The starting design was a 118-residue nanobody, modelled against the large ribosomal subunit protein eL31 from Thermoplasma, where it lay across a patch of strands and the neighbouring loops.

Target sequence: MADETVAQEVIINVPLRDAKASSRKRRADTAVSILRNFVSKKMKIDKGKIWIDPKVSEKIWERGREHIPSKMSVKVIKLEEGTTEIIMP

Starting nanobody: QVQLVEYGGGSVQAGGYLRLSCVASGSTDSIFFMGWYRQAPGKERELVASILSNGSTDYADSVKGRFTISRDNAKNTVYLQMNSLKPEDTAVYYCAARLAGRVGILYWGQGTQVTVSS

Structure prediction before any mutation:
Amino acid sequence: MADETVAQEVIINVPLRDAKASSRKRRADTAVSILRNFVSKKMKIDKGKIWIDPKVSEKIWERGREHIPSKMSVKVIKLEEGTTEIIMP
Amino acid sequence: QVQLVEYGGGSVQAGGYLRLSCVASGSTDSIFFMGWYRQAPGKERELVASILSNGSTDYADSVKGRFTISRDNAKNTVYLQMNSLKPEDTAVYYCAARLAGRVGILYWGQGTQVTVSS
């Protein structure tokens, strides 16, 4: 048995520039953290309820962990139970 | 695909306890949400307790302090310990799971009846 339970869906642009304040080794990890925090604040979602698709992480680090984009677009899908998925648009 | 099977429902006197279990099979390594819902006759289904892949739990106000959700990752099993049961807890209890990346799809078990007599 399976039901569709999407409550809302939106595409947002996330600034990642602040990740450059981290050491080059940690920039990609910091960028993922910034993404989670930004979505959490913008959508009023508990950070612990956010799942980030590996394809999003791969996009952030596709040029190496020290060369991250200054911003990126993601699709944010909030589900009925309050959990949220972040995927590529 | 995920299949969910509930166990542990039954009849109990008010003030009693029951433990429900939900065994997941199939593509279980992508489950990121599991929860217990209940539906009493004439009422809407409500989320009772949930547990995420990161271990975070959440509860409906009506069961906080009485119910505890837990997970055994090795067995792909989620438990609901129900203490201090009340007649208003009488319902069919459903296990539900969401797979990461299967947006908008919530998988359900067949349900197990819990009856609490005064």

All structures and outcomes here came from a structural model, so they are plausible predictions that no measurement has checked. Residues are numbered sequentially along each chain, without an antibody numbering scheme.

In the binder's CDR1, F32 rested on target W51, T83 and E85, and F33 on target E81. CDR2 met target G48 and K49. In CDR3, R98 formed a salt bridge with target E81, A100 and V103 touched the hydrophobic target residues W51 and I77, and the stretch from G104 to framework W108 ran along the target's N-terminus. Each variant was made from, and compared with, the best design so far, called the reference.

With F33Q, the binder was predicted to bind the target less readily. The phenylalanine had lain against target E81, and the glutamine variant could not be placed reliably. A flexible polar side chain may have been a poor substitute for the flat ring.

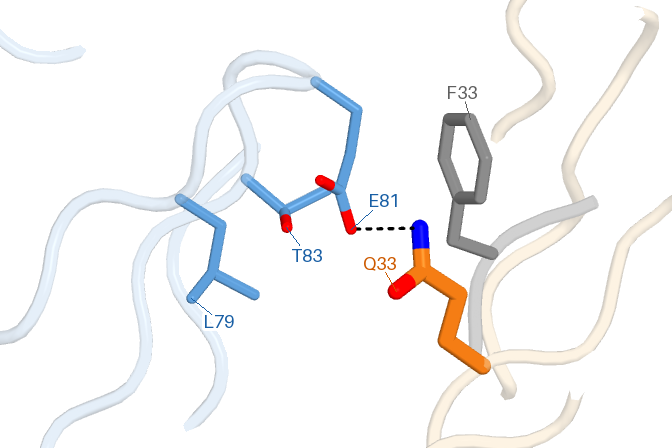
F33Q near target L79, E81 and T83, with the old side chain in gray, the new one in orange and target residues in blue. These views use one predicted model apiece and draw its polar contacts as dashes; the description keeps to bonds found in a majority of the models.

The thing to know about D58E was that it left the predicted interaction about the same. Both acids formed a salt bridge with target K49, whose flexible side chain presumably accommodated the extra methylene. The reference kept D58.

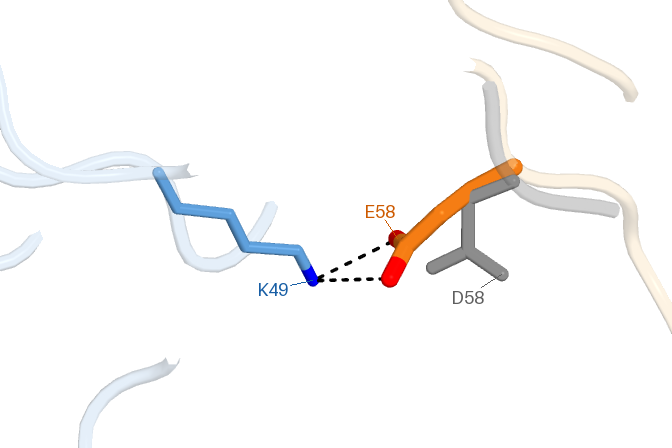
D58E beside target K49.

G101P made modelled binding little different, and was not kept. Glycine's backbone hydrogen bond to target E85 gave way to proline packing against target W51. Binder V103 shifted from target I77 to W51 and L79, binder L52 reached target T83, and binder F32 left target E85. The gains and losses apparently cancelled.

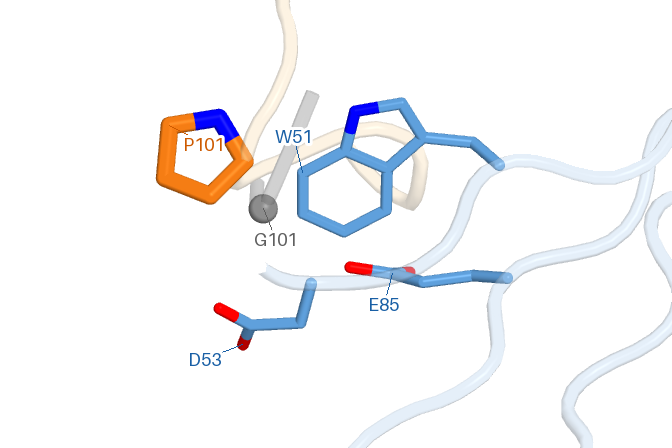
G101P with target W51, D53 and E85.

Applied to the reference, R98L disfavored predicted binding. Arginine had hydrogen-bonded to target T5, lain against L79 and paired with E81. Leucine could offer only hydrocarbon, and the model found no dependable arrangement for it, suggesting that the charged tip mattered.

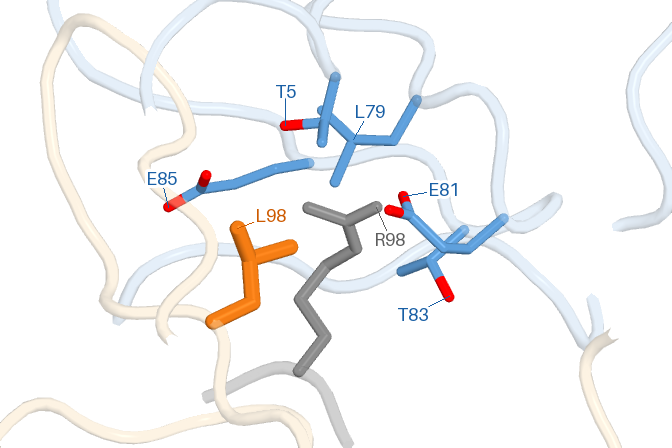
R98L with target T5, L79, E81, T83 and E85.

Introduced together, F32G and R98K produced a loss in computed binding, and the binder's position became uncertain. Glycine removed the ring that had covered target W51, T83 and E85, while lysine kept the charge that had faced target E81 but lacked arginine's broad hydrogen-bonding group. Either mutation, or both, could have been responsible.

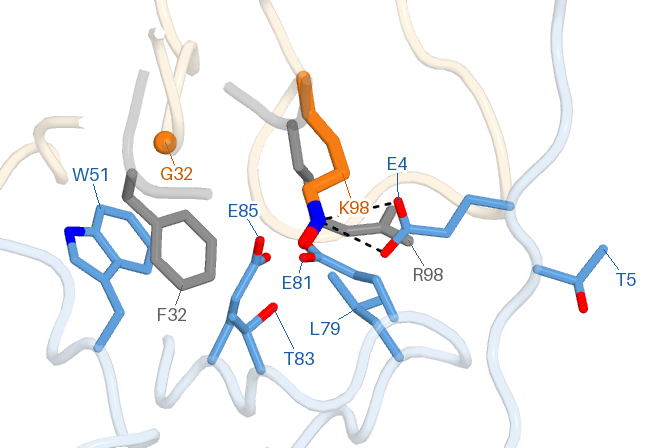
F32G and R98K with target residues including W51, L79, E81 and E85.

Owing to L106T and Y107N, the modelled complex weakened. Binder L106 had shared a backbone hydrogen bond with target D3 and touched T5, while binder Y107 had rested on target A2. The smaller polar pair may have given up that packing, but there was no trustworthy structure to confirm it.

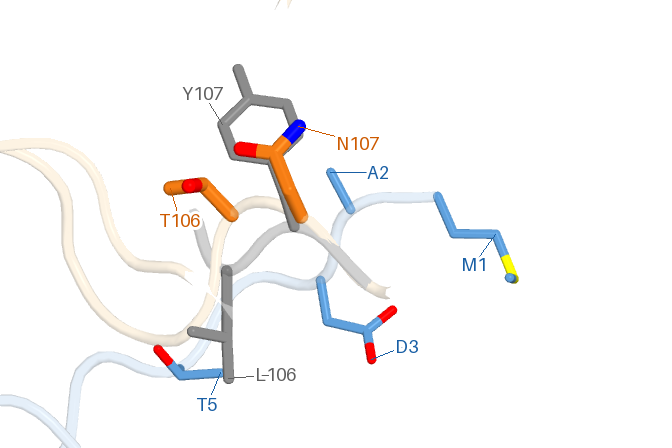
L106T and Y107N laid onto the earlier design's pose, with target M1, A2, D3 and T5.

Carrying G104H, the binder was expected to bind more readily, and this variant became the reference. Histidine preserved glycine's backbone pairing with target T5, packed against target V6, I77 and L79, and hydrogen-bonded to target E85. A ring with polar nitrogens plausibly suited this hydrophobic patch bordered by an acid. Nearby, binder R98 exchanged its bond to target T5 for one to T83 and a salt bridge with E85. Binder L52 gained target T83, while binder F32 and V103 lost target E85 and I77, respectively.

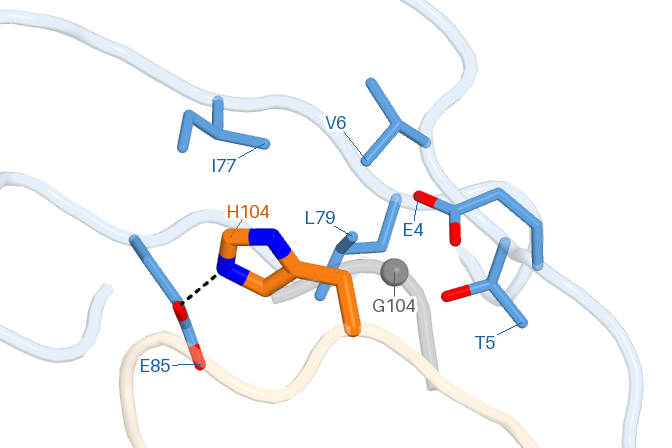
G104H with target E4, T5, V6, I77, L79 and E85.

The point about I105L was that it left the computed interaction essentially alone. Isoleucine had touched target A2, and leucine touched both A2 and E4. The added contact from this similarly hydrophobic residue seemed to be worth little, and I105 stayed.

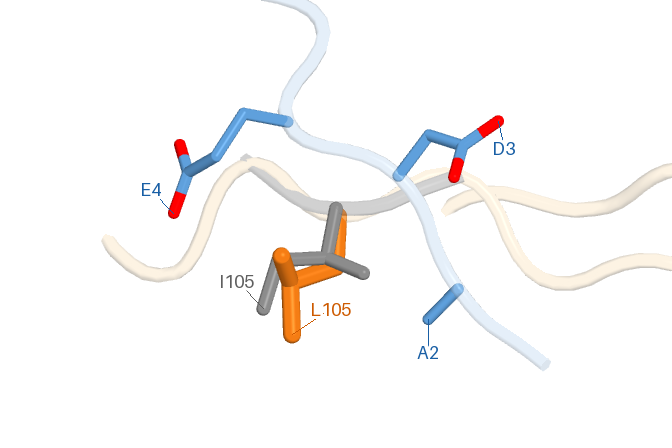
I105L beside target A2, D3 and E4.

F32W and A100G together made predicted binding stronger, and both were carried forward. Phenylalanine had covered target W51 and T83, whereas the larger tryptophan spread over target K49, I50 and W51. Alanine had also packed against W51, which glycine only grazed. Elsewhere, binder L47 reached target E81 and binder V103 gained target T5 and I77, while binder R98 lost its bonds to target T83 and E85, and binder H104 its backbone pairing with target T5. Removing the methyl group may have made room for the indole, but the two contributions could not be separated here.

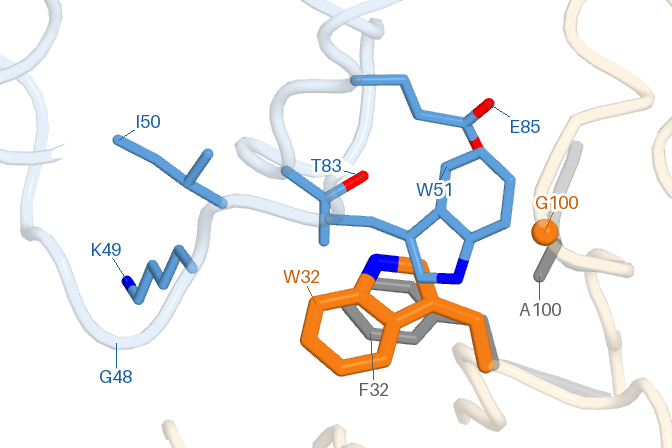
F32W and A100G with target G48, K49, I50, W51, T83 and E85.

Applied to this new reference, W32Y and F33R strongly disfavored modelled binding and left no well-defined complex. Tyrosine offered a smaller ring to target K49, I50 and W51, and arginine replaced the ring against target E81. Putting a positive charge near that acid was evidently not enough to offset the changes to these aromatics.

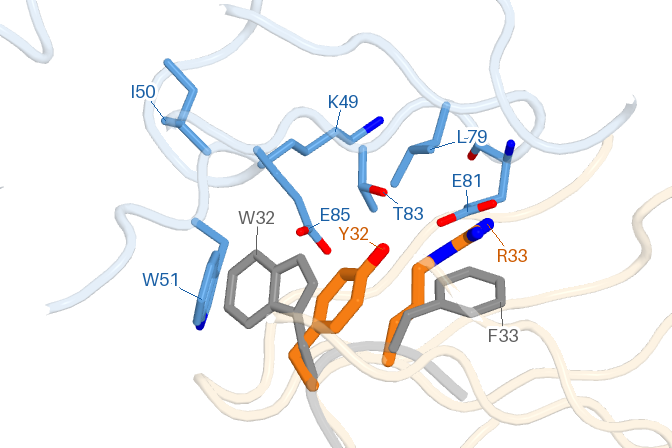
W32Y and F33R laid onto the earlier design's pose, with target residues including K49, I50, W51 and E81.

Introduced into the reference, I105E produced a large loss in predicted binding. Isoleucine had by now only brushed target T5, and glutamate only brushed target A2. Binder V103 lost target L79, while binder W32 gained target T83 and E85. These contacts did not explain so large a loss, though repulsion from the acidic target residues D3 and E4 was one possibility.

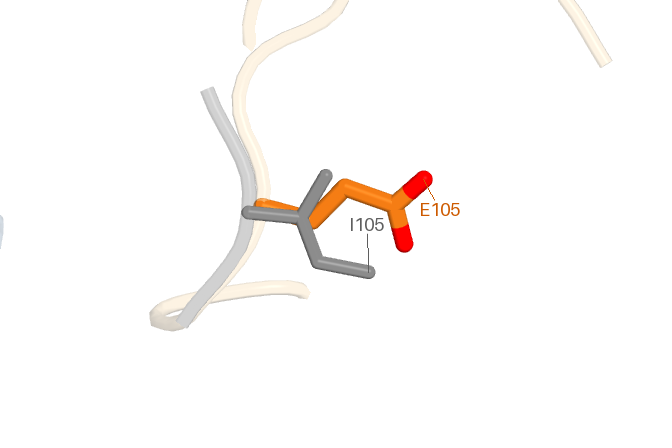
I105E, with no target residue close enough to be drawn.

With R98Q and V103H, the computed complex weakened greatly, and its geometry could not be settled. Glutamine removed the charge that had paired with target E81. Histidine put a bulkier, more polar group where valine had fitted against target V6, I77, L79 and E85. Either could have disrupted the interface.

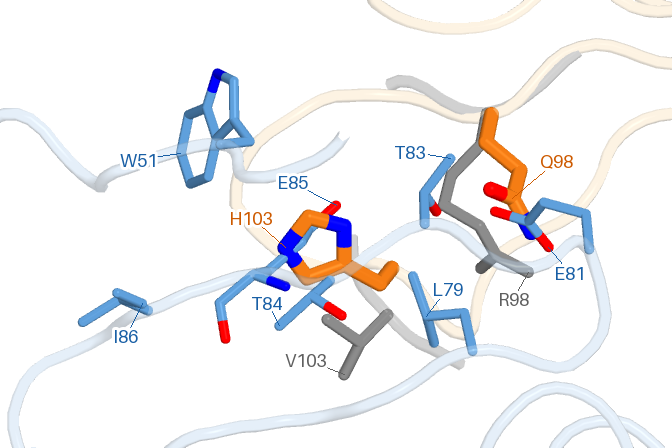
R98Q and V103H laid onto the earlier design's pose, with target residues including W51, L79, E81 and E85.

Given R98L and V103I, the binder was predicted to bind far less readily, and no reliable placement emerged. Isoleucine was a modest enlargement of the valine on the target's hydrophobic patch, whereas leucine ruled out the salt bridge to target E81. Since R98L had already hurt alone, it was the likelier cause, although V103I was not cleared.

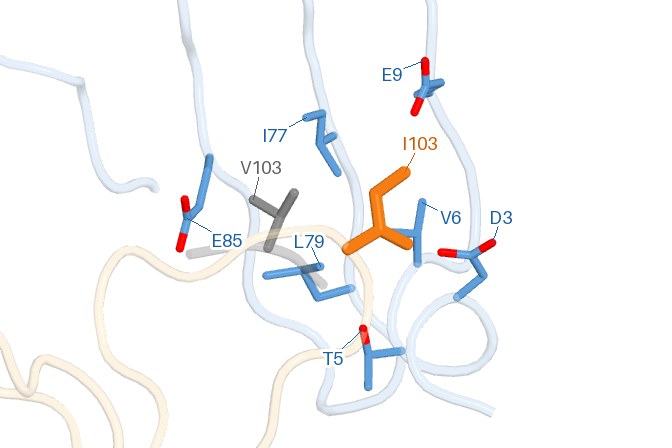
V103I laid onto the earlier design's pose, with target residues including V6, I77, L79 and E85.

The thing to know about L52F with R98L was that the pair greatly weakened the modelled interaction. Binder L52 had sat against target K49 and T83, and binder R98 against target L79 and E81. The variant's contacts were too uncertain to read, and the loss of arginine obscured whether position 52 could accept a ring.

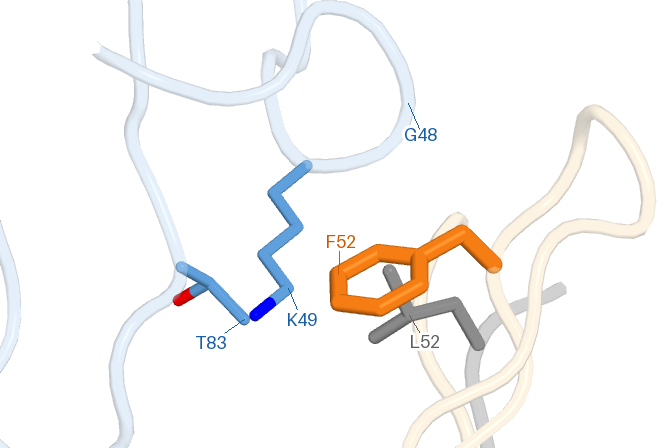
L52F with target G48, K49 and T83.

L106H made computed binding stronger, and the variant became the reference. Leucine no longer had a consistent partner, whereas histidine hydrogen-bonded to target E81. Binder R98 regained its hydrogen bond to target T83 and its salt bridge with E85. At target K49, a backbone hydrogen bond from binder T57 appeared as the salt bridge from binder D58 disappeared. The benefit probably came from better polar pairing around the target's glutamates.

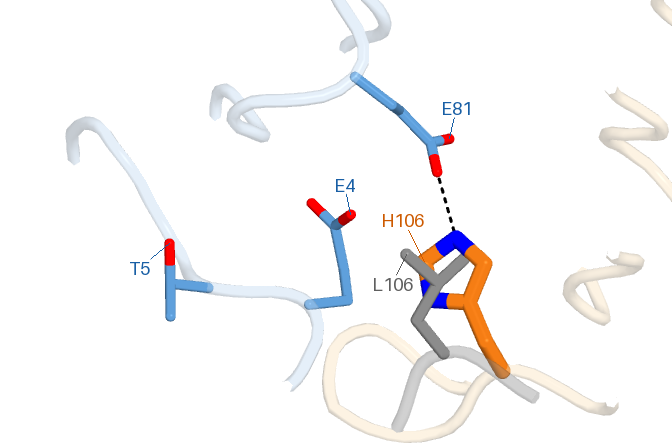
L106H with target E4, T5 and E81.

Applied to that reference, V103T strongly disfavored predicted binding. Valine had nestled against target V6, I77, L79 and E85, but threonine held no lasting contact, and binder T57 lost its bond to target K49. Because the two side chains were nearly the same size, the likely problem was the cost of burying a hydroxyl among hydrophobic groups.

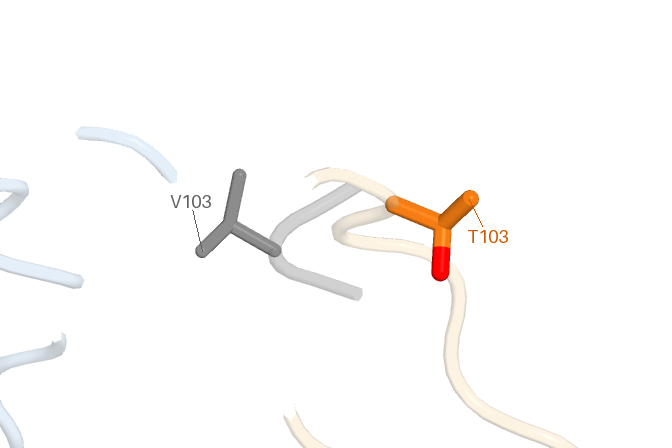
V103T, with the old binder laid onto the new pose and no target residue close enough to be drawn.

Introduced into the reference, W32I produced a large loss in expected binding. Tryptophan had covered target I50 and W51, while isoleucine reached only W51. Binder L47 left target E81, and target K49 traded its bond with binder T57 for the earlier salt bridge with binder D58. Hydrophobicity alone appeared insufficient without the broad aromatic surface.

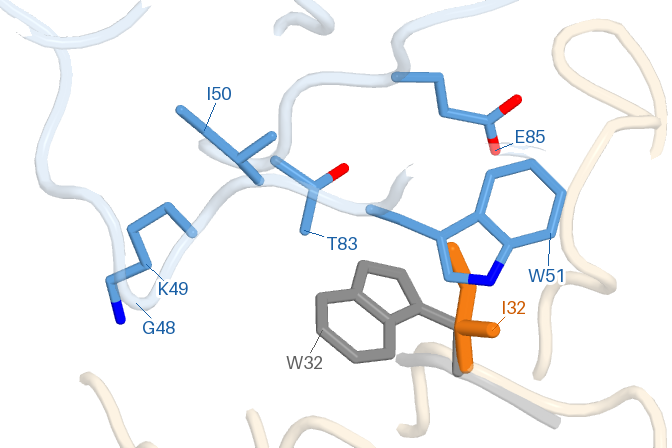
W32I with target G48, K49, I50, W51, T83 and E85.

Owing to R98K, the modelled complex weakened sharply and had no dependable structure. Arginine had packed against target L79, paired with both E81 and E85, and hydrogen-bonded to T83. Lysine retained the charge, so the site probably depended on arginine's reach and its flat guanidinium group, able to donate hydrogen bonds in several directions.

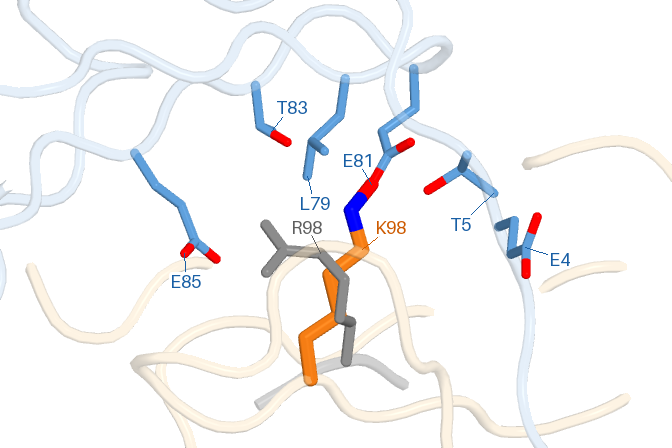
R98K with target E4, T5, L79, E81, T83 and E85.

With R102Q, the binder was predicted to bind about as before, and the reference stood. Both residues only skimmed target E85, and a new hydrogen bond from binder W108 to target D3 brought no clear benefit. Unlike R98, this arginine seemed peripheral.

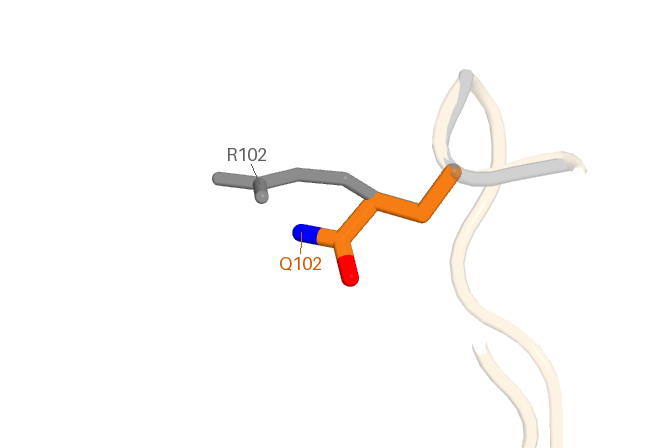
R102Q, with no target residue close enough to be drawn.

The best design overall carried F32W, A100G, G104H and L106H. It was predicted to bind far better than the start, and its interface was modelled with confidence.

Final nanobody: QVQLVEYGGGSVQAGGYLRLSCVASGSTDSIWFMGWYRQAPGKERELVASILSNGSTDYADSVKGRFTISRDNAKNTVYLQMNSLKPEDTAVYYCAARLGGRVHIHYWGQGTQVTVSS

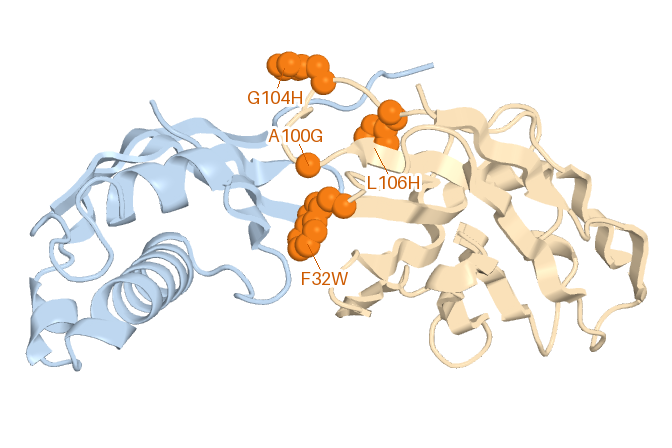
The whole final complex, with the target in pale blue, the binder in pale orange and side chains that differ from the start as orange spheres.

Against this target, the predictions favored an interface carried by binder positions 32, 98 and 103: a broad tryptophan over target I50 and W51, an arginine spanning target E81, T83 and E85, and a small hydrophobic valine against target V6, I77 and L79. They also favored keeping the ring of binder F33 and adding a hydrogen-bonding histidine at 106, both facing target E81. Histidine at 104 helped when introduced, although it was not among the final design's main contacts, and glycine at 100 was favored only as part of a pair with W32.

Binder positions 58, 101 and 102 tolerated the mutations tried, and 105 accepted leucine. The predictions argued against replacing R98, even with lysine, trading W32 for a smaller aliphatic residue, making position 33 or 103 polar, or placing an acid at 105.